Q: The target is a STAS/SEC14 domain-containing protein from Nesterenkonia, possibly just one domain of it.

Target sequence: MIEILQSPDHVVAIRVSGEVDKQEWENVTAAVGEALEEHEQVSMYINLADLDSMTAGAVLEDTKFSLKNLGNLDQFARIAVVATADWVEKATTAGEKLLPGAETKVFSPSEDEAALAWATGS

The starting design is a 94-residue minibinder: HIARLLKLVRRNIIIVDMTLPTIDNMTKNSKQKRQAVKGPVANVKRLLNKLKRVKDNPGASDAKLARTAEKVKTAIITALEVLAAKEAELRAQQ

Folding the sequences together gives this model.
Amino acid sequence: MIEILQSPDHVVAIRVSGEVDKQEWENVTAAVGEALEEHEQVSMYINLADLDSMTAGAVLEDTKFSLKNLGNLDQFARIAVVATADWVEKATTAGEKLLPGAETKVFSPSEDEAALAWATGS
Amino acid sequence: HIARLLKLVRRNIIIVDMTLPTIDNMTKNSKQKRQAVKGPVANVKRLLNKLKRVKDNPGASDAKLARTAEKVKTAIITALEVLAAKEAELRAQQ
């Protein structure tokens, strides 16, 4: 399940829980695409703390969107990710940034308010 | 731009590898999904290693680098399409 949160226009803020399918992720990529058209700089807040899984269709949609927007990666200013220690450990073992060109920070679930404030530029 | 592409491609391969374990935390048919994508994932890894070698070869042309990068992009999409099709097939059997 994905909830698109109320946020300033240049910020796409989402909370993710349970299983995420292709259609739900398409709603996110559509919102990001619209923000990229309206703003020179777009920031994100992505809360993954309650994420169980993504379907292969959701991963495919994310990958297609990322490949389509390779030339626009400099438009991403700040990306705040709220995640559990388990998820961070798996991602850190991979040793890569989530999005090249953007300033990315990972926050614990207890730091949720700080994550949203940082993504908005506060 | 090629350095950004390599980082993005590596991220997506890592996500595919991590998604396979995440899909395994779903209680059903993970072995069949792994088997279905084994070939496509191996091809992605092979082409990614080729792209790294082409990037690191000062004699390689920009055209060869771009062509190899496109092959990697196509291979990732193919692997994910195979996985998504197998997942849909297995869910329809439930």
């Amino acid at each position: 399940m994905i909830e698109i949160l109320q946020s300033p226009d240049h910020v796409v803020a989402i909370r993710v829980s349970g299983e995420v399918d292709k259609q739900e992720w398409e709603n996110v990529t559509a919102a990001v695409g619209e923000a990229l058209e309206e703003h020179e700089q777009v920031s994100m807040y992505i809360n993954l703390a309650d994420l169980d899984s993504m379907t292969a269709g959701a991963v495919l949609e994310d990958t297609k969107f990322s490949l389509k927007n390779l030339g626009n990666l400099d438009q991403f200013a700040r990306i705040a990710v709220v995640a559990t220690a388990d998820w961070v450990e798996k991602a850190t073992t991979a040793g890569e940034k989530l999005l090249p060109g953007a300033e990315t920070k990972v926050f614990s679930p207890s730091e949720d308010e700080a994550a949203l404030a940082w993504a908005t530029g506060s | 731009h090629i350095a950004r592409l390599l980082k993005l491609v590596r991220r997506n391969i890592i996500i595919v590898d991590m998604t396979l374990p995440t899909i395994d935390n779903m209680t059903k048919n993970s072995k069949q999904k792994r088997q279905a994508v084994k070939g496509p994932v191996a091809n992605v890894k092979r082409l990614l290693n080729k792209l790294k070698r082409v990037k690191d070869n000062p004699g390689a042309s920009d055209a060869k680098l771009a062509r190899t990068a496109e092959k990697v992009k196509t291979a990732i999409i193919t692997a994910l399409e195979v996985l998504a099709a197998k997942e849909a097939e297995l869910r329809a059997q439930q």

What is the site like?

A: It is mostly helical. The target offers nonpolar Ala56, Val59, Leu60, Leu67, Leu70 and Leu98, along with polar Thr63 and acidic Glu19 and Asp74. The binder faces it with its first and third helices. Every structure and binding effect discussed here is a computational prediction, not a measurement. Each trial makes substitutions in the best binder so far, called the reference, and is compared with it.

Q: Trial 1 combines p.Ile2Ser, p.Asn12Thr and p.Glu87Gln. What do the original residues do?

A: In the first helix, Ile2 has no lasting contact and Asn12 rests on target Thr63. In the third, Glu87 lies against target Thr55 and hydrogen-bonds to the backbone of target Ala56. The variant ranks far lower and cannot be placed reliably on the target. A weakened backbone bond may contribute, but no substitution is isolated.

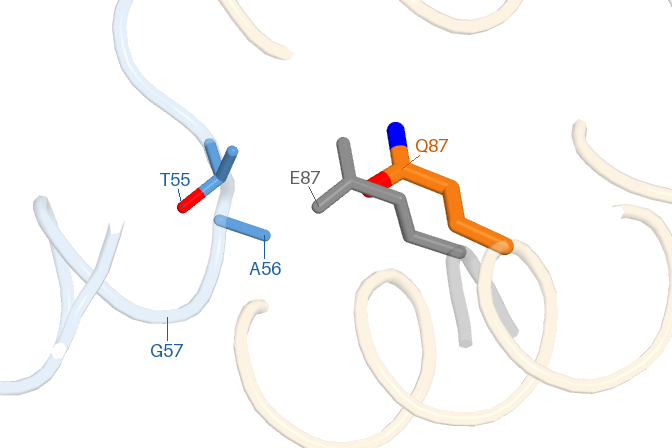
Binder p.Glu87Gln overlaid near target Thr55, Ala56 and Gly57, with the old side chain gray, the new one orange and target residues blue. These views use one predicted model apiece and draw its polar contacts as dashes; the text counts only contacts that most of the models share.

Q: What about p.Leu5Ile, p.Asn25Lys and p.Glu81Val in trial 2?

A: Binder Leu5 touches target Leu70, Asn25 has no steady partner, and Glu81, on the third helix, meets target Leu60. Predicted binding is greatly reduced, with no dependable arrangement of the complex. Isoleucine and valine branch close to the backbone, which might fit these helical positions poorly.

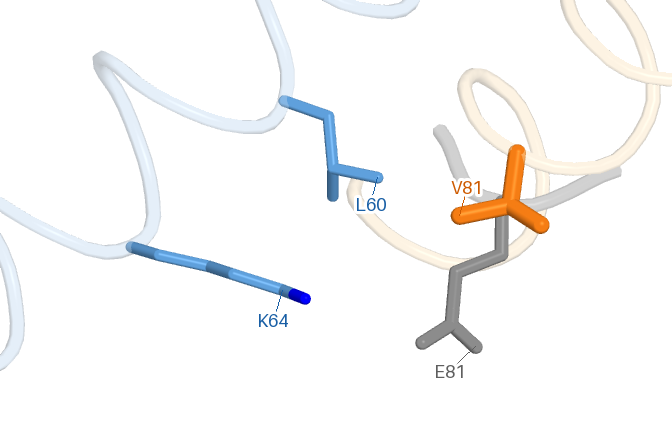
Binder p.Glu81Val overlaid near target Leu60 and Lys64.

Q: Trial 3 brings p.Arg11His, p.Ile77Glu and p.Glu87Tyr. What happens?

A: Binder Arg11 forms a salt bridge with target Asp62 and a hydrogen bond to target Ser66. Ile77 sits among target Leu60, Lys64 and Leu67, while Glu87 holds the target backbone. The variant underperforms badly in silico, and its position is uncertain. Putting a charge between leucines is one plausible cost, and disrupting the polar bonds is another.

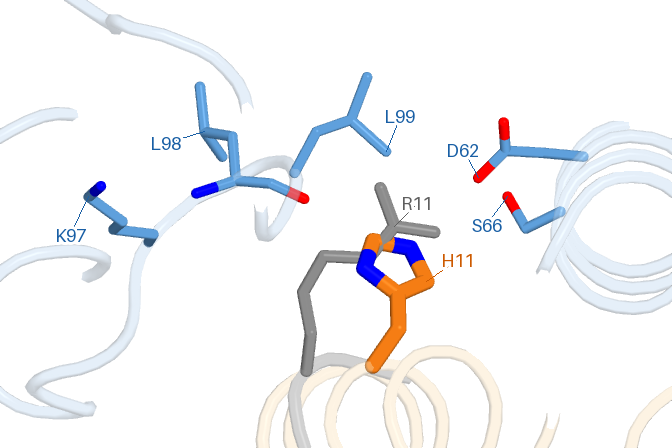
Binder p.Arg11His overlaid near target Asp62, Ser66 and Leu98.

Q: Trial 4 is p.Ile76Lys. Where does that sit?

A: On the third helix, where Ile76 only grazes target Thr63. This design scores far below the reference, with no trustworthy placement. So slight a contact hardly explains that; perhaps isoleucine supports the binder's own fold, or lysine brings charge into a sheltered spot.

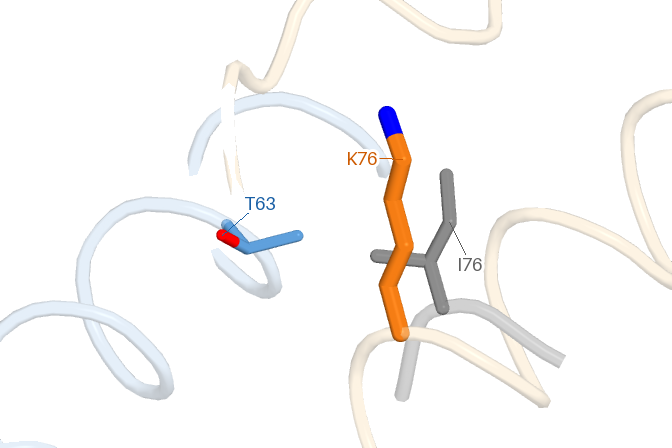
Binder p.Ile76Lys overlaid near target Thr63.

Q: And trial 5, with p.Leu8Pro, p.Glu87Ala and p.Arg91Trp?

A: Binder Leu8 nestles against target Ser66, Leu67 and Leu70, Glu87 bonds to target Ala56, and Arg91 pairs with target Glu19. Predicted affinity is much lower, and the complex is unresolved. Any of these could be responsible: proline disrupts helices, alanine has no side-chain hydrogen bond, and tryptophan cannot form a salt bridge.

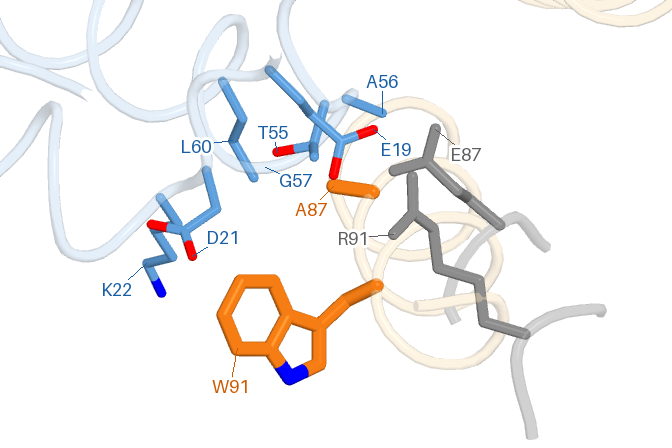
Binder p.Arg91Trp and p.Glu87Ala overlaid near target Glu19, Thr55 and Ala56.

Q: How does trial 6 fare, with p.Lys7Gln, p.Glu81Tyr and p.Ala84Val?

A: The original residues touch target Pro100, Leu60 and Ala56, respectively. The variant ranks far lower, without a clear binding mode. The added bulk on the third helix may prevent a close approach.

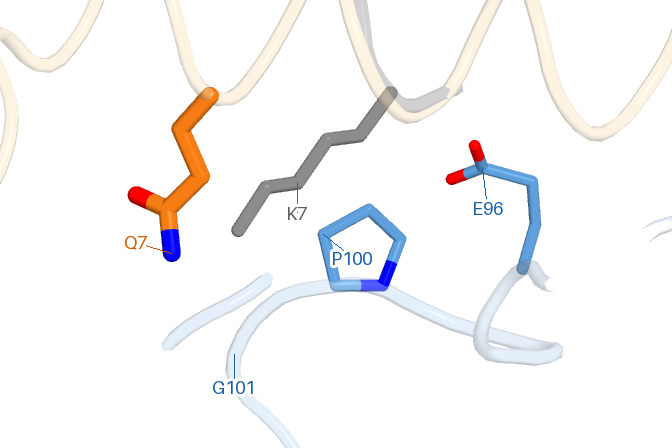
Binder p.Lys7Gln overlaid near target Glu96, Pro100 and Gly101.

Q: What does p.Ile76Met do in trial 7?

A: It replaces the isoleucine that brushes target Thr63, and predicted binding is reduced. Met76 does reach target Thr63 and Leu67, but binder Leu5, Lys7 and Asn12 lose their packing against target Leu70, Pro100 and Thr63, respectively. The local gain seems to come at the first helix's expense.

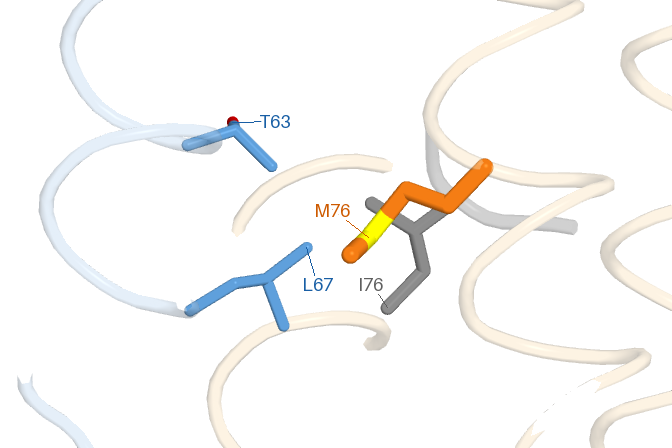
Binder p.Ile76Met with target Thr63 and Leu67.

Q: Trial 8 has p.Leu5Gln, p.Ala84Glu and p.Glu87His. What do they replace?

A: Binder Leu5 contacts target Leu70, while Ala84 and Glu87 both meet target Ala56. The result scores far below the reference and has no convincing position. Polar groups at formerly nonpolar contacts could be costly, as could losing the glutamate's backbone bond.

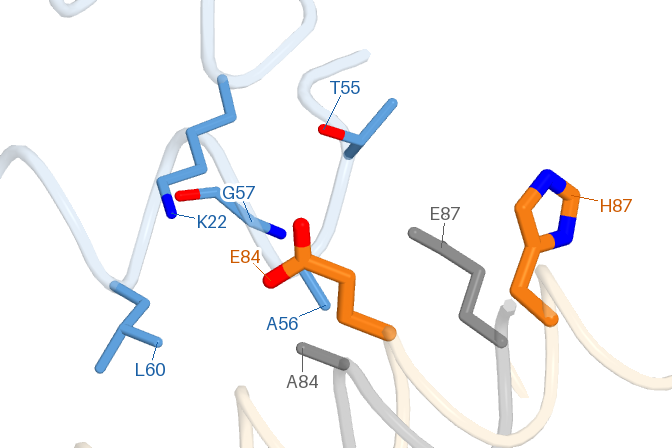
Binder p.Ala84Glu and p.Glu87His overlaid near target Thr55, Ala56 and Leu60.

Q: What about p.Glu87Phe alone, in trial 9?

A: Binder Glu87 leans on target Thr55 and bonds to the backbone of target Ala56. With phenylalanine, predicted affinity is far lower and no reliable complex emerges. This isolates the position. A carboxylate can accept a hydrogen bond from an exposed backbone NH at the start of a helix, and the ring's inability to do so probably matters.

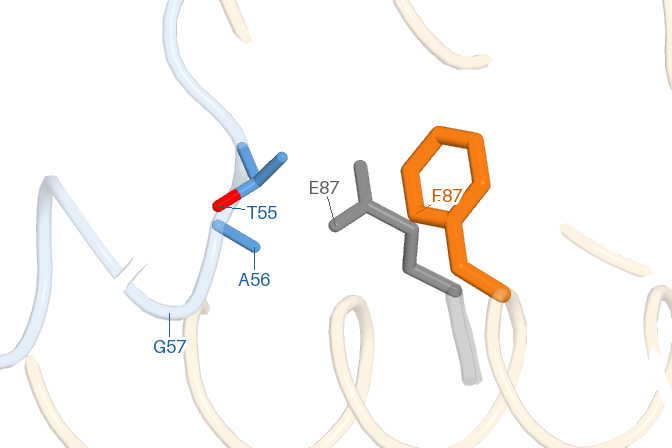
Binder p.Glu87Phe overlaid near target Thr55, Ala56 and Gly57.

Q: And p.Glu87Met, in trial 10?

A: The same contacts with target Thr55 and Ala56 are involved. This variant underperforms severely in silico, leaving its placement in doubt. Methionine is flexible and near glutamate in size, which suggests that the position needs the carboxylate's chemistry as well as its shape.

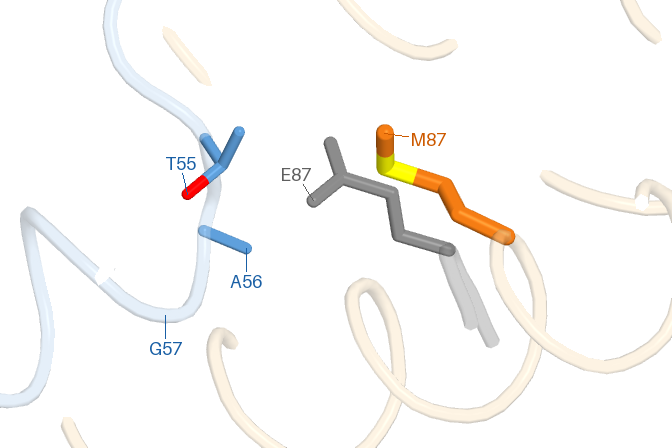
Binder p.Glu87Met overlaid near target Thr55, Ala56 and Gly57.

Q: Trial 11 joins p.Arg10Met, p.Ala84Gly and p.Glu87Leu. What follows?

A: Binder Arg10 lies against target Glu96, and Ala84 and Glu87 against target Ala56. Predicted binding is sharply reduced, and new contacts cannot be assigned. Another nonpolar replacement for Glu87 may suffice to explain it, though glycine could also loosen the helix.

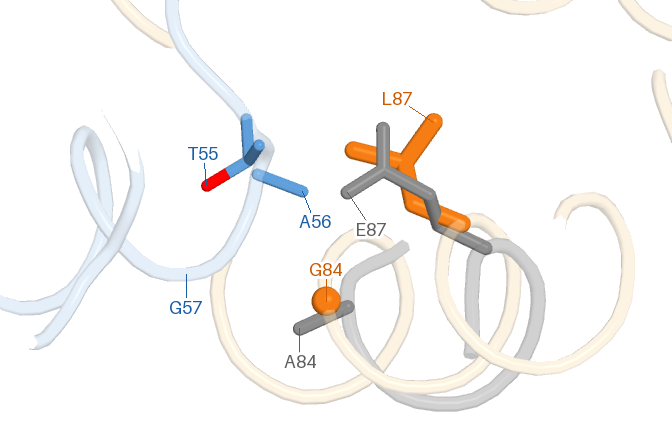
Binder p.Glu87Leu and p.Ala84Gly overlaid near target Thr55, Ala56 and Gly57.

Q: How about p.Arg11Met, p.Ile77Lys and p.Leu80Tyr in trial 12?

A: Binder Arg11 bonds to target Asp62 and Ser66, Ile77 meets target Leu60, Lys64 and Leu67, and Leu80 fits against target Val59, Leu60 and Thr63. The design ranks much lower, with no settled orientation. A lost salt bridge, a buried charge and crowding are all possible causes.

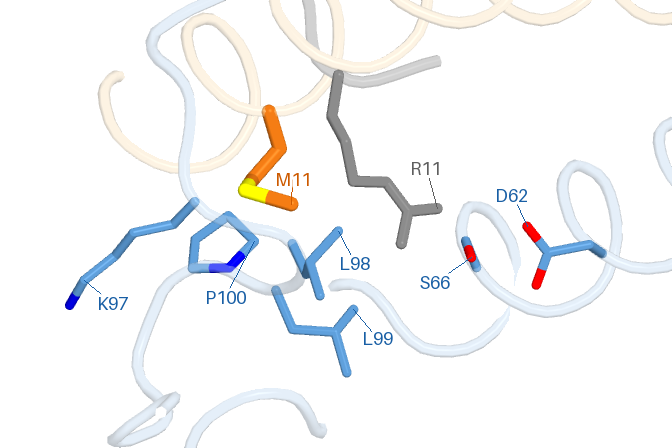
Binder p.Arg11Met overlaid near target Asp62, Ser66 and Leu98.

Q: Trial 13 is p.Arg4Asn. What does that arginine do?

A: Near the start of the first helix, it forms a salt bridge with target Asp74. The variant outperforms the starting design in silico and becomes the reference. Asn4 rests on target Leu73 instead. Exposed salt bridges often contribute little because water competes for both charges, and a shorter side chain may let this end settle more comfortably.

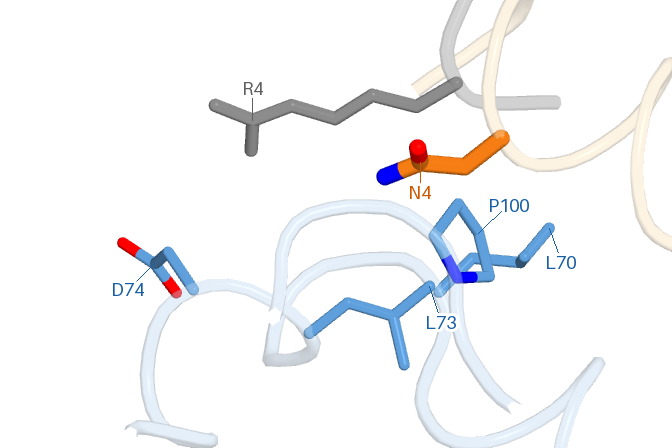
Binder p.Arg4Asn with target Leu70, Leu73 and Asp74.

Q: With Asn4 carried forward, what does p.Ala60Asp do in trial 14?

A: Binder Ala60 lies in a loop with no persistent target contact. Predicted binding is essentially unchanged, so the substitution is not kept. Aspartate also finds no partner, which probably explains the result. Elsewhere, binder Arg10 and Ile76 gain contact with target Glu96 and Thr63, to no evident benefit.

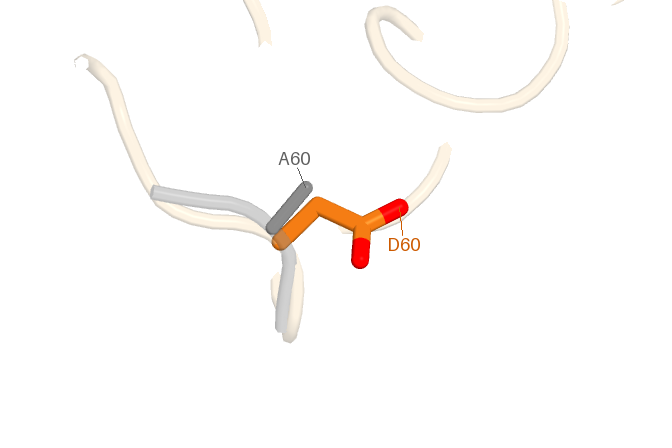
Binder p.Ala60Asp, with no target residue close enough to draw.

Q: What of p.Glu81Phe in trial 15?

A: Binder Glu81 lies alongside target Leu60. Phenylalanine there scores far below the reference, and the binding geometry is unclear. A neighboring leucine apparently does not make this a hydrophobic pocket; glutamate may touch it with its carbon stem while keeping its charge in water.

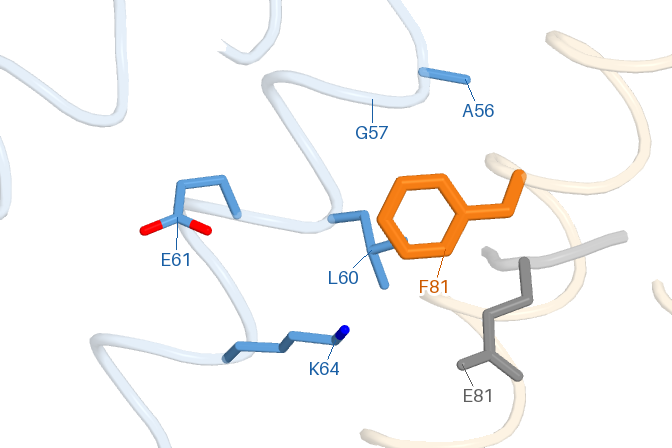
Binder p.Glu81Phe overlaid near target Leu60, Glu61 and Lys64.

Q: Trial 16 makes p.Asn4Ser, p.Arg11Lys and p.Leu80Lys. How does it compare?

A: In this reference, Asn4 touches target Leu73, and Arg11 bonds to target Asp62 and the backbone of target Leu98. Leu80 covers target Val59, Leu60 and Thr63. Predicted affinity is much lower, with no credible placement. Lysine on that largely nonpolar patch is a likely cost, although the other substitutions may contribute.

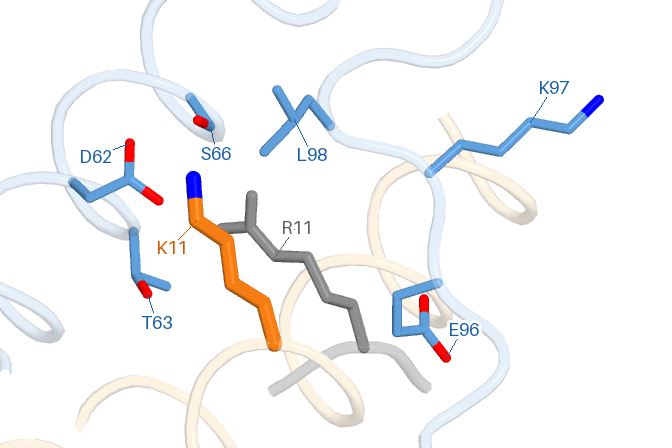
Binder p.Arg11Lys overlaid near target Asp62, Ser66 and Leu98.

Q: And p.Leu80Asn by itself, in trial 17?

A: It replaces the same leucine against target Val59, Leu60 and Thr63. The variant ranks far lower, and its contacts cannot be read with confidence. Asparagine is similarly branched but smaller and polar, so hydrophobic packing appears important here.

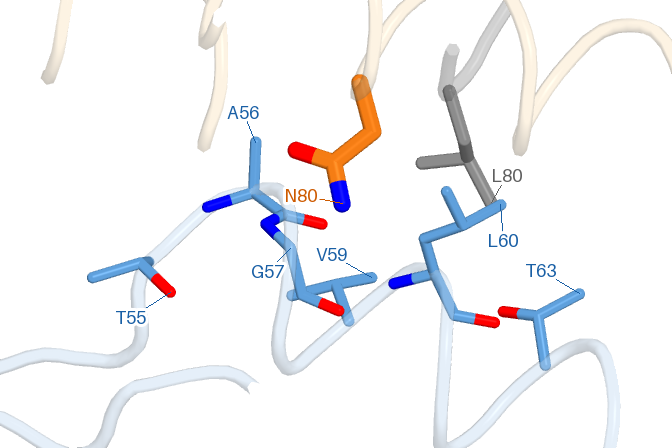
Binder p.Leu80Asn overlaid near target Val59, Leu60 and Thr63.

Q: Trial 18 combines p.Asn12Gln, p.Ile14Thr and p.Asp17Glu. What happens?

A: All lie in the first helix. Asn12 touches and hydrogen-bonds to target Thr63, Ile14 meets target Glu96, and Asp17 has no stable contact. Predicted binding is greatly improved, making this the reference.

The binder shifts on the target. Gln12 just skims target Leu67 and Leu70, Thr14 sits against target Lys97 and Leu98, and Glu17 still lacks a steady partner. Binder Lys7 gains a salt bridge with target Asp74, and Arg11 now lies on target Leu70 and bonds to its backbone. Binder Leu5, Leu8 and Ile77 lose contact with target Leu70, Ser66 and Leu60, respectively. The benefit plausibly comes from reseating the first helix, but no single substitution can take the credit.

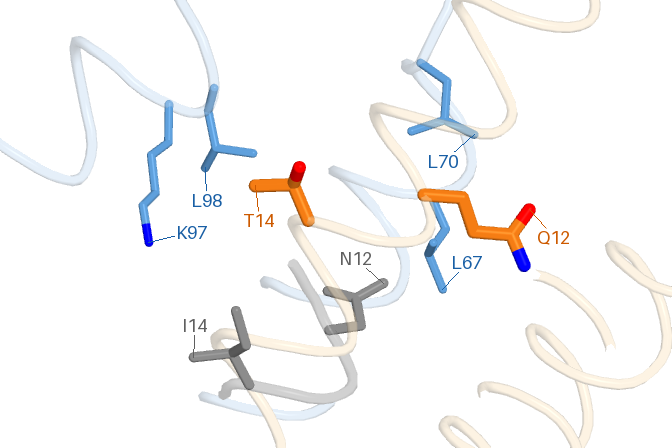
Binder p.Ile14Thr and p.Asn12Gln with target Leu67, Leu70, Lys97 and Leu98, the old binder overlaid on the new pose.

Q: Which design is best overall?

A: The one from trial 18, carrying p.Arg4Asn, p.Asn12Gln, p.Ile14Thr and p.Asp17Glu. It ranks far higher than the start, and its interface is predicted with confidence.

Final sequence: HIANLLKLVRRQITIVEMTLPTIDNMTKNSKQKRQAVKGPVANVKRLLNKLKRVKDNPGASDAKLARTAEKVKTAIITALEVLAAKEAELRAQQ

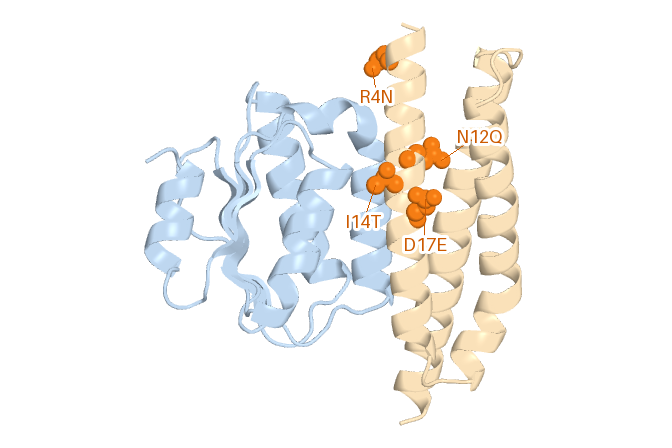
The whole final complex, with the target pale blue, the binder pale orange and side chains that differ from the start as orange spheres.

Q: What does this target want from a binder?

A: The predictions favor a third helix with nonpolar Leu80 against target Leu60 and Thr63, Glu81 beside target Leu60, and Glu87 bonded to the backbone of target Ala56. They also prefer isoleucine to methionine or lysine at binder position 76. Single substitutions support each of these. Binder Ile77 on target Lys64 and Leu67, small Ala84 on target Ala56, and Arg91 paired with target Glu19 also persist, though they are changed only in combinations.

The first helix appears more adaptable. Predictions favor asparagine over arginine at position 4, and Gln12, Thr14 and Glu17 as a set. In that arrangement, positive Lys7 and Arg11 pair with target Asp74, while nonpolar Leu8, Ile15 and Met18 cover target Leu70, Leu67 and Leu98. Further along, binder Thr22 and Met26 meet target Val59.

The predictions argue against nonpolar replacements for binder Glu87, an aromatic ring in place of Glu81, and polar or charged residues in place of Leu80. They also disfavor extra packing on one helix when it comes with lost contacts on the other.